Engineer: The target is the UPF0102 protein HKN23_04185 from Verrucomicrobiae: MPGLAQILFQKFDRTLTRAVSFPANFDELERGDRNRYIGDLGEQLAAKFLRHEGLAVLYRNYTAPRGGEVDIVCKDEAGTGLVFVEVKTRTSSDFNRPASAVDKEKRKLITKGGLSWLRELDHPDVIFRFDIVEVILTDGEPPKFTRIDNAFQLEGAYRY

The starting design is a 67-residue minibinder: MTKKERVLKVLEKGVKAYKEKGIDSISDKKLQKLQAMSILWFGYVFPPDMTREETMEKVVETVKENQ

Predicted structure:
Amino acid sequence: MPGLAQILFQKFDRTLTRAVSFPANFDELERGDRNRYIGDLGEQLAAKFLRHEGLAVLYRNYTAPRGGEVDIVCKDEAGTGLVFVEVKTRTSSDFNRPASAVDKEKRKLITKGGLSWLRELDHPDVIFRFDIVEVILTDGEPPKFTRIDNAFQLEGAYRY
Amino acid sequence: MTKKERVLKVLEKGVKAYKEKGIDSISDKKLQKLQAMSILWFGYVFPPDMTREETMEKVVETVKENQ
């Protein structure tokens, strides 16, 4: 059962249900700037969504020194485990493109990032999993979220 | 020195910097690391929507209770 503070937070956080409002000049931006805006907004919203789902956000935008990355690191408030989250953000204009699973090379980068993050925290004795959050942003509409728990497992012979 | 003692020393160093130089001396990434260590090694619970200073004060509590 979620705690009272978590219930009240969920009740008062209207960001998840409000219509997304892109900048008036959005279509005039260079593609790189549009992609950056969409990615940043999607990740911000994904973090809020994950908190609403009962997770504590511990770290965002981790990049490992020798390669590897994690978009969001969470702890399950109901348990003791960690969740490494990859955020995939799309706009409605990309709706007909198939939603793709995280490919094998990307899974290796995320795994490497998660293990690097744990190493930098001096190897705490924790269990962890990898989730995907897809965020669909449509100007004038609330964001849509799809969460895929345990989207993939550790790759190869990686050790923690 | 144990891993837990090493982590505690990392937290103590962060607390010292905070007390001497204030919250603006602590980068967002450093604060996230100190918070994560407090949670993962010492079992502390951080309420949602804390300010940066409130978060750092919780780290101070972690250090005080584990010295």

How does it sit?

Analyst: All structures and binding effects here come from evaluating computer-generated interfaces, not from measurement. The binder's second helix lies across the target's strand residues L58, Y59, R60, K75 and L82, its helical W117 and L121, and its loop from D122 to P124. From the binder's first helix, K3 and R6 reach target D122. Each variant is compared with the reference, the best design so far.

Engineer: Is predicted binding worse or better with K33E+L40H?

Analyst: Far worse, with no reliable pose. Binder K33 lies against target L121, while L40 nestles among target L58, K75, L82, W117 and P124. A polar histidine probably suits that largely greasy pocket poorly, though the glutamate may share the blame.

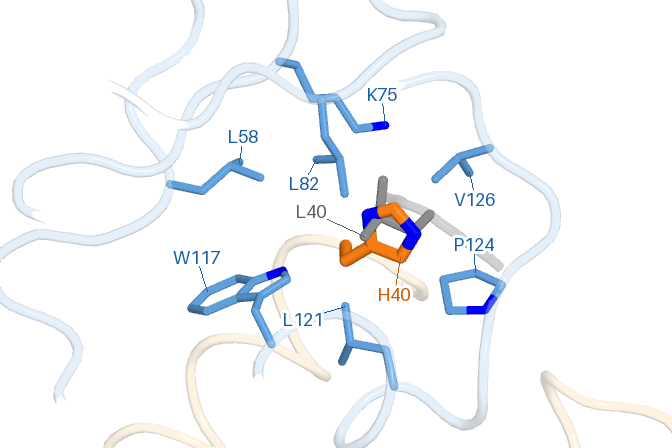
L40H among target L58, K75, L82 and W117, with the old side chain gray, the new one orange and target residues blue. Here and below, any dashes link polar atoms that lie close in one sampled model; the discussion ignores those that don't recur across predictions.

Engineer: Good or bad for binding: Q35S?

Analyst: Good, by prediction, and it becomes the reference. Neither glutamine nor serine at this second-helix position keeps a steady hold on the target, so the contacts don't explain the gain.

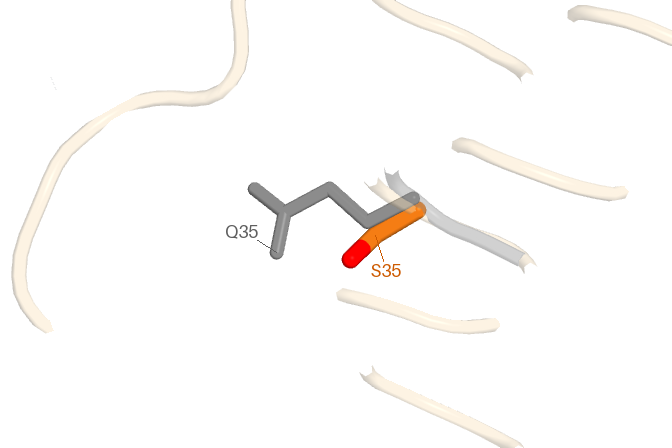
Q35S, with no target residue close enough to draw.

Engineer: Would Y44K leave binding unaffected?

Analyst: No, predicted binding rises, and the swap is kept. This binder loop position makes no lasting target contact either way. Trading an aromatic ring for a flexible, charged chain may act indirectly.

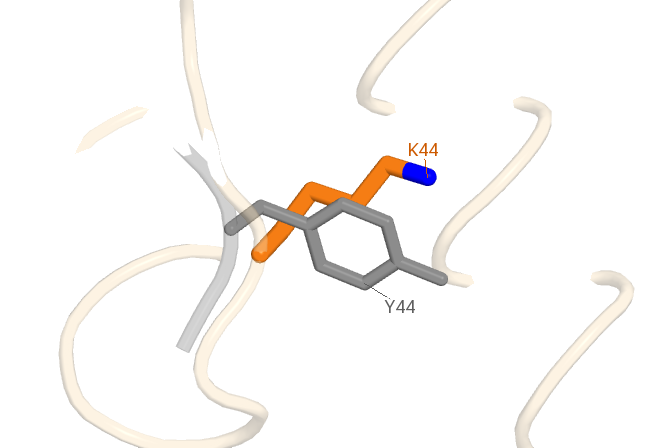
Y44K, with no target residue within drawing range.

Engineer: Could M37L+I39L boost binding?

Analyst: No, the pair is predicted to reduce it, so neither stays. Binder L37 meets target L121 as methionine does, and L39 adds target L58 to isoleucine's contact with K75. Touching more of the target need not mean fitting it better.

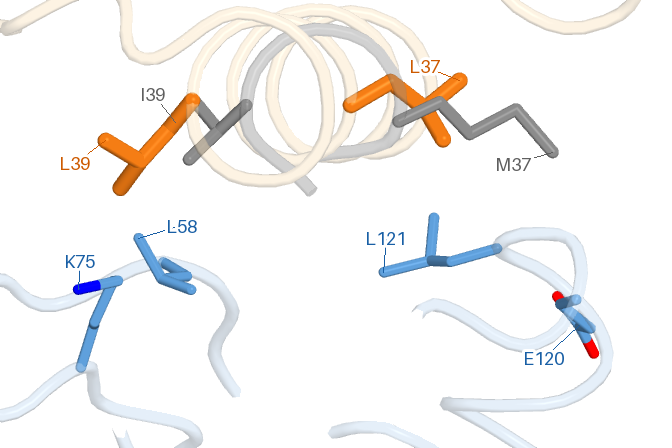
M37L and I39L near target L58, K75, E120 and L121.

Engineer: Worse or better with M37H+I39M?

Analyst: Worse, in the prediction. Binder H37 keeps target L121 and hydrogen-bonds to D122, while M39 trades target K75 for L58. Binder K33 gains a salt bridge to target E120 and A36 reaches L121, but R6 loses its bridge to D122. That loss may outweigh the additions.

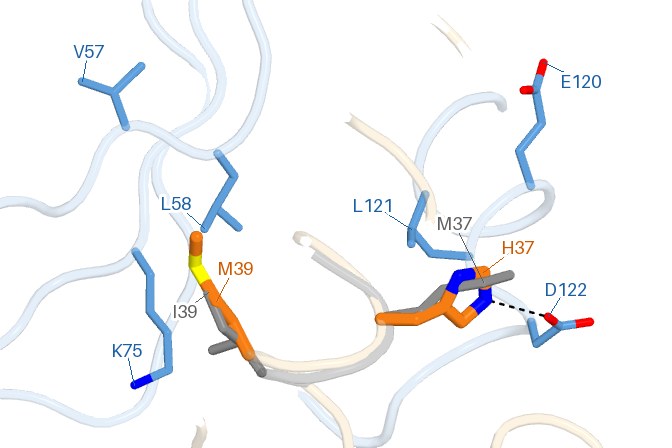
M37H and I39M near target L58, K75, L121 and D122.

Engineer: Is Q32I+W41L good or bad?

Analyst: Very bad, as modelled, and no dependable pose emerges. In the reference, binder Q32 rests on target Y59 and hydrogen-bonds to the R60 backbone. W41 bonds to the target's L121 backbone and covers D122 through P124. Neither replacement side chain can hydrogen-bond, so either swap could remove an anchor.

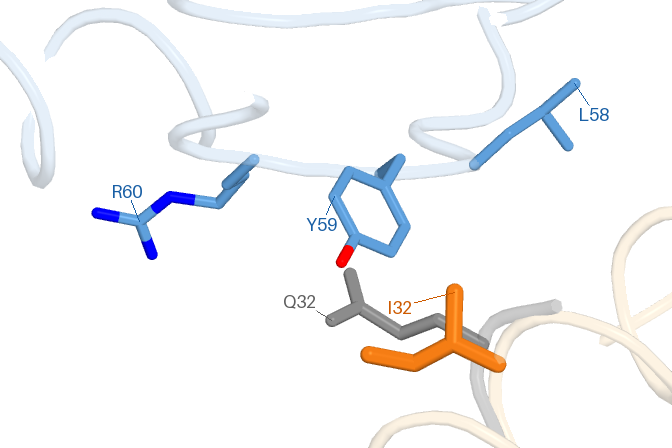
Q32I beside target L58, Y59 and R60.

Engineer: Is it true that K29N makes no difference?

Analyst: No, binding is expected to rise, and this is the new reference. Binder K29 leans on target Y59 and bonds to the backbone of R60 and N61; asparagine instead makes a backbone hydrogen bond with Y59. Binder I39 picks up target L58, while L40 lets go of P124. The shorter side chain may let the helix settle differently.

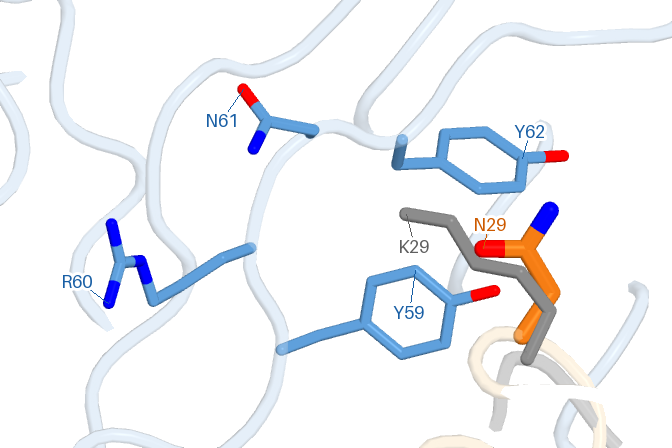
K29N near target Y59, R60, N61 and Y62.

Engineer: Could K3E+M37A strengthen binding?

Analyst: No, predicted binding falls sharply, and the pose becomes uncertain. Glutamate replaces the binder lysine next to target D122, where like charges would repel. Alanine removes most of the side chain that meets target L121. Either could be responsible.

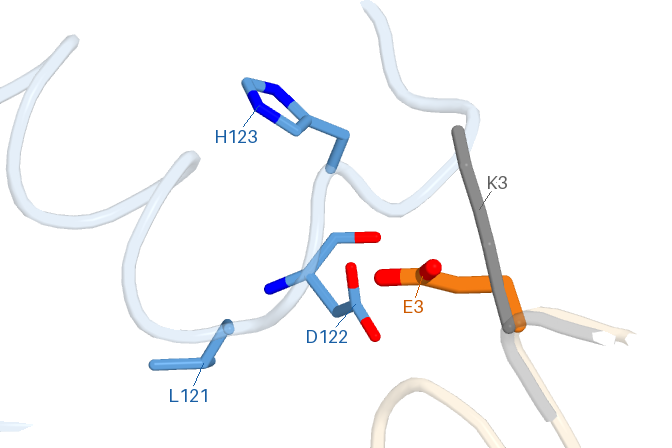
K3E near target L121, D122 and H123, with the variant laid onto the earlier design's pose.

Engineer: Does P47I make binding worse or better?

Analyst: Worse, by prediction. Neither residue touches the target consistently, so the contacts offer no reason. Proline's rigidity may help shape this binder loop.

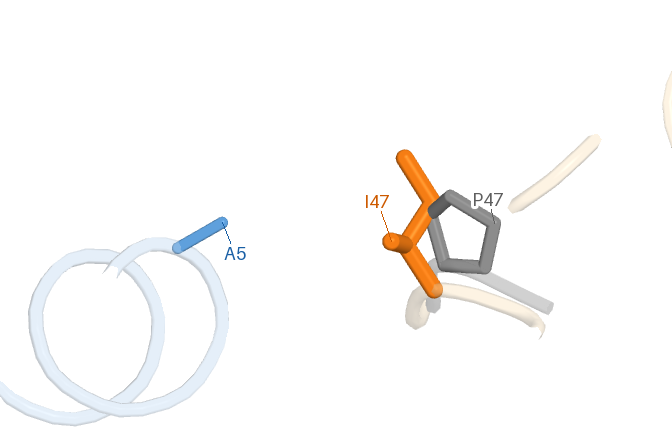
P47I near target A5.

Engineer: Good or bad: M37L alone?

Analyst: Bad for predicted binding. Leucine still meets target L121, but binder K3 loses its contact with target D122. Methionine's flexible, unbranched chain may fit here in a way that branched leucine cannot.

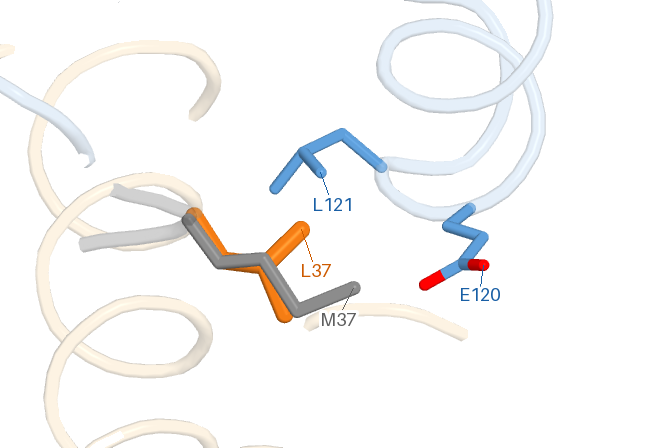
M37L beside target E120 and L121.

Engineer: Would binding be unaffected by Q32K+M37L?

Analyst: No, it is predicted to drop steeply. Binder K32 stays against target Y59 but lacks the bond to the R60 backbone. L37 keeps target L121, and K3 again loses D122. Extra nonpolar contacts from binder A36 and L40 don't compensate. Since M37L alone costs less, Q32K appears to add harm.

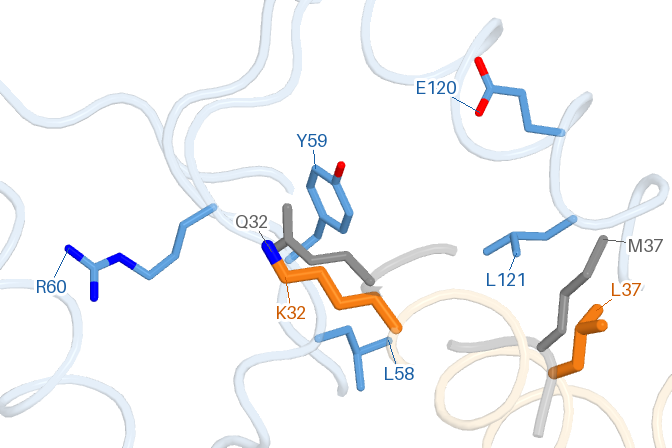
Q32K and M37L near target Y59, R60, E120 and L121.

Engineer: Could K3M improve binding?

Analyst: No, a large loss is predicted. Methionine only grazes target D122, which lysine lies against, although binder K33 gains contact with target L121. The two side chains are similarly long, which suggests that positive charge matters beside this acidic loop.

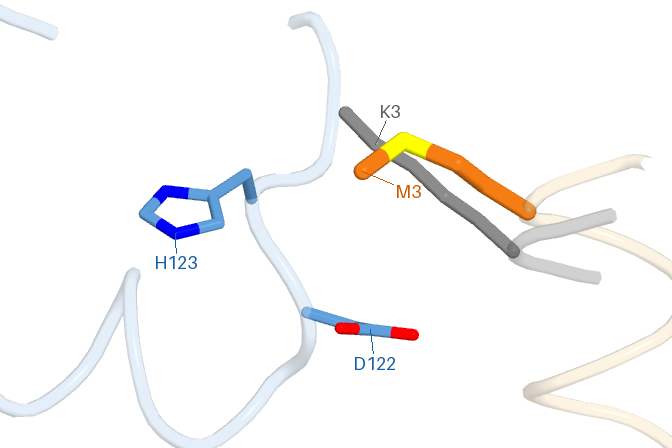
K3M beside target D122 and H123.

Engineer: Worse or better with Q32F?

Analyst: Much worse, as computed. The ring touches target Y59 and W117 but cannot bond to the R60 backbone. Binder K33 and A36 gain target L121, and L40 regains P124, yet I39 and L40 leave L58 and K3 leaves D122. Aromatic contact seems a poor substitute for the amide's hydrogen bond.

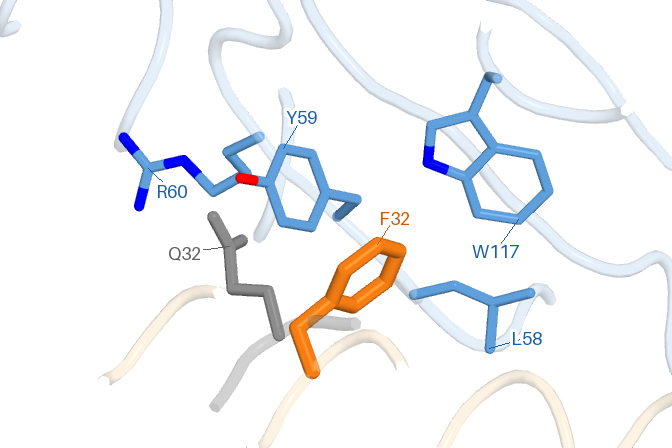
Q32F among target L58, Y59, R60 and W117.

Engineer: And is Q32V good or bad?

Analyst: Very bad, by prediction, and the pose shifts. Valine touches target L4 and Y59, with no bond to R60. The binder's contacts with target L58 and its K3 contact with D122 again disappear, despite gains for A36 and L40. Every replacement tried suggests that glutamine helps hold the helix in register.

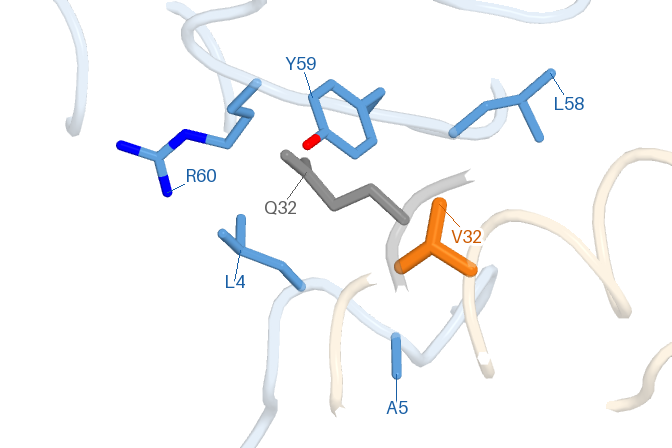
Q32V near target L4, L58, Y59 and R60.

Engineer: Would K33M+W41Y leave binding as it is?

Analyst: No, predicted binding rises, and both swaps enter the reference. Binder K33 by now only brushes target Y59, E120 and L121, whereas methionine sits snugly against them. Y41 covers less of the target loop than tryptophan but keeps P124, and hydrogen-bonds to the backbone of D122 as well as L121. Binder K3 moves from target D122 to H123 and forms a salt bridge with D125. Nonpolar filling and polar pairing could both help, so neither swap gets sole credit.

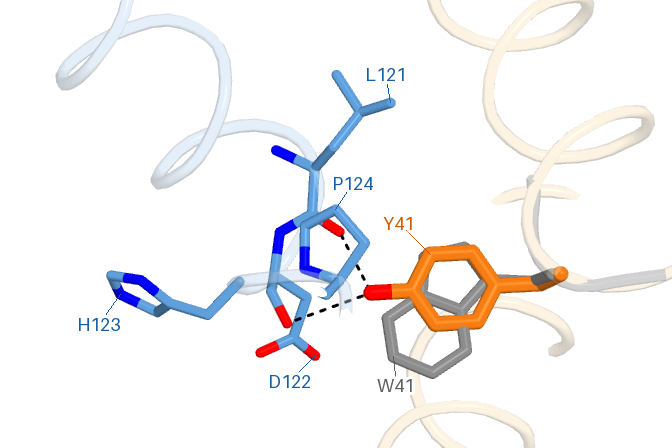
W41Y beside target L121, D122, H123 and P124.

Engineer: Could N29K+M33A boost binding?

Analyst: No, the pair is predicted to weaken binding greatly. Binder position 29 now only skims target Y59, whether asparagine or lysine. A33 also just skims Y59, giving up methionine's contacts with target E120 and L121. That lost packing is a plausible cause, but the restored lysine may contribute.

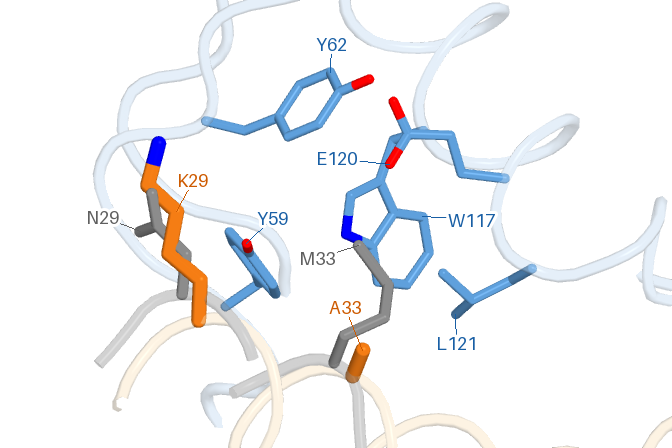
N29K and M33A near target Y59, Y62, E120 and L121.

Engineer: Is binding worse or better with N29D?

Analyst: Neither; it is predicted to be about the same, so the reference stands. Aspartate makes a backbone hydrogen bond with target Y59, which asparagine touches only lightly. This binder position seems to tolerate a short polar residue, neutral or acidic.

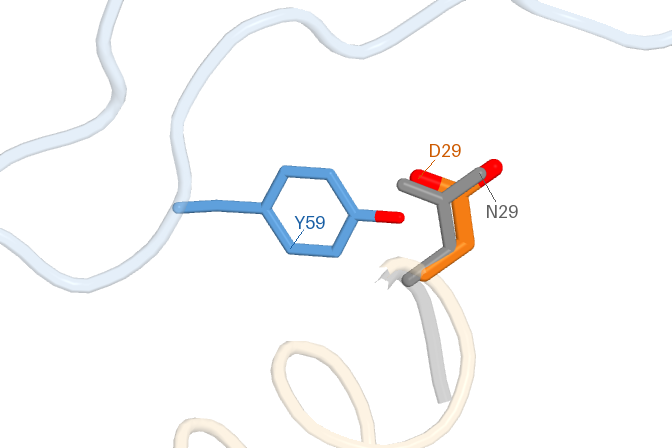
N29D beside target Y59.

Engineer: Good or bad for binding: R6A?

Analyst: Very bad, in the prediction. Alanine loses binder R6's salt bridge to target D122, and binder K3 also loses target H123 and its bridge to D125. The arginine probably steadies the first helix against the whole loop.

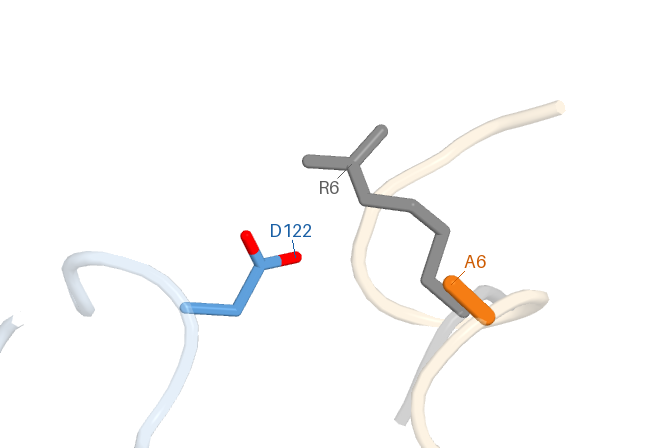
R6A near target D122.

Engineer: Which design comes out best?

Analyst: The one carrying K29N+K33M+Q35S+W41Y+Y44K, predicted to bind far better than the start, with a confidently modelled interface: MTKKERVLKVLEKGVKAYKEKGIDSISDNKLQMLSAMSILYFGKVFPPDMTREETMEKVVETVKENQ

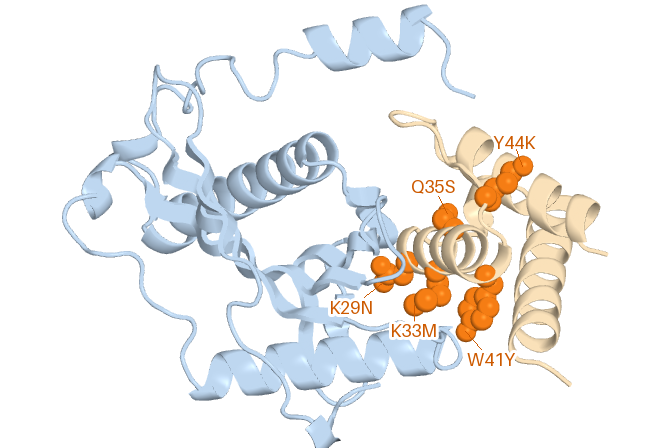
The whole final complex, with the target pale blue, the binder pale orange and side chains that differ from the start as orange spheres.

Engineer: What does this target want from a binder?

Analyst: The predictions favor a nonpolar helix face held by polar anchors. In the binder, M33 and M37 cover target L121, A36 meets W117, I39 meets L58, and L40 sits among L58, K75 and W117. On one side, binder Q32 bonds to the target's R60 backbone. On the other, Y41 bonds to the backbone of target L121 and D122, while the positive K3 and R6 pair with target D125 and D122. The predictions also favor a short polar residue at binder position 29 and, away from the interface, S35, K44 and P47.

They argue against removing the positive charge at binder position 3 or 6, replacing Q32, or putting leucine at 37. Histidine at 40, leucine at 41 and alanine at 33 or 37 also look risky, though each is seen only in a paired swap. Added contacts tend not to pay when an anchoring hydrogen bond or salt bridge is lost.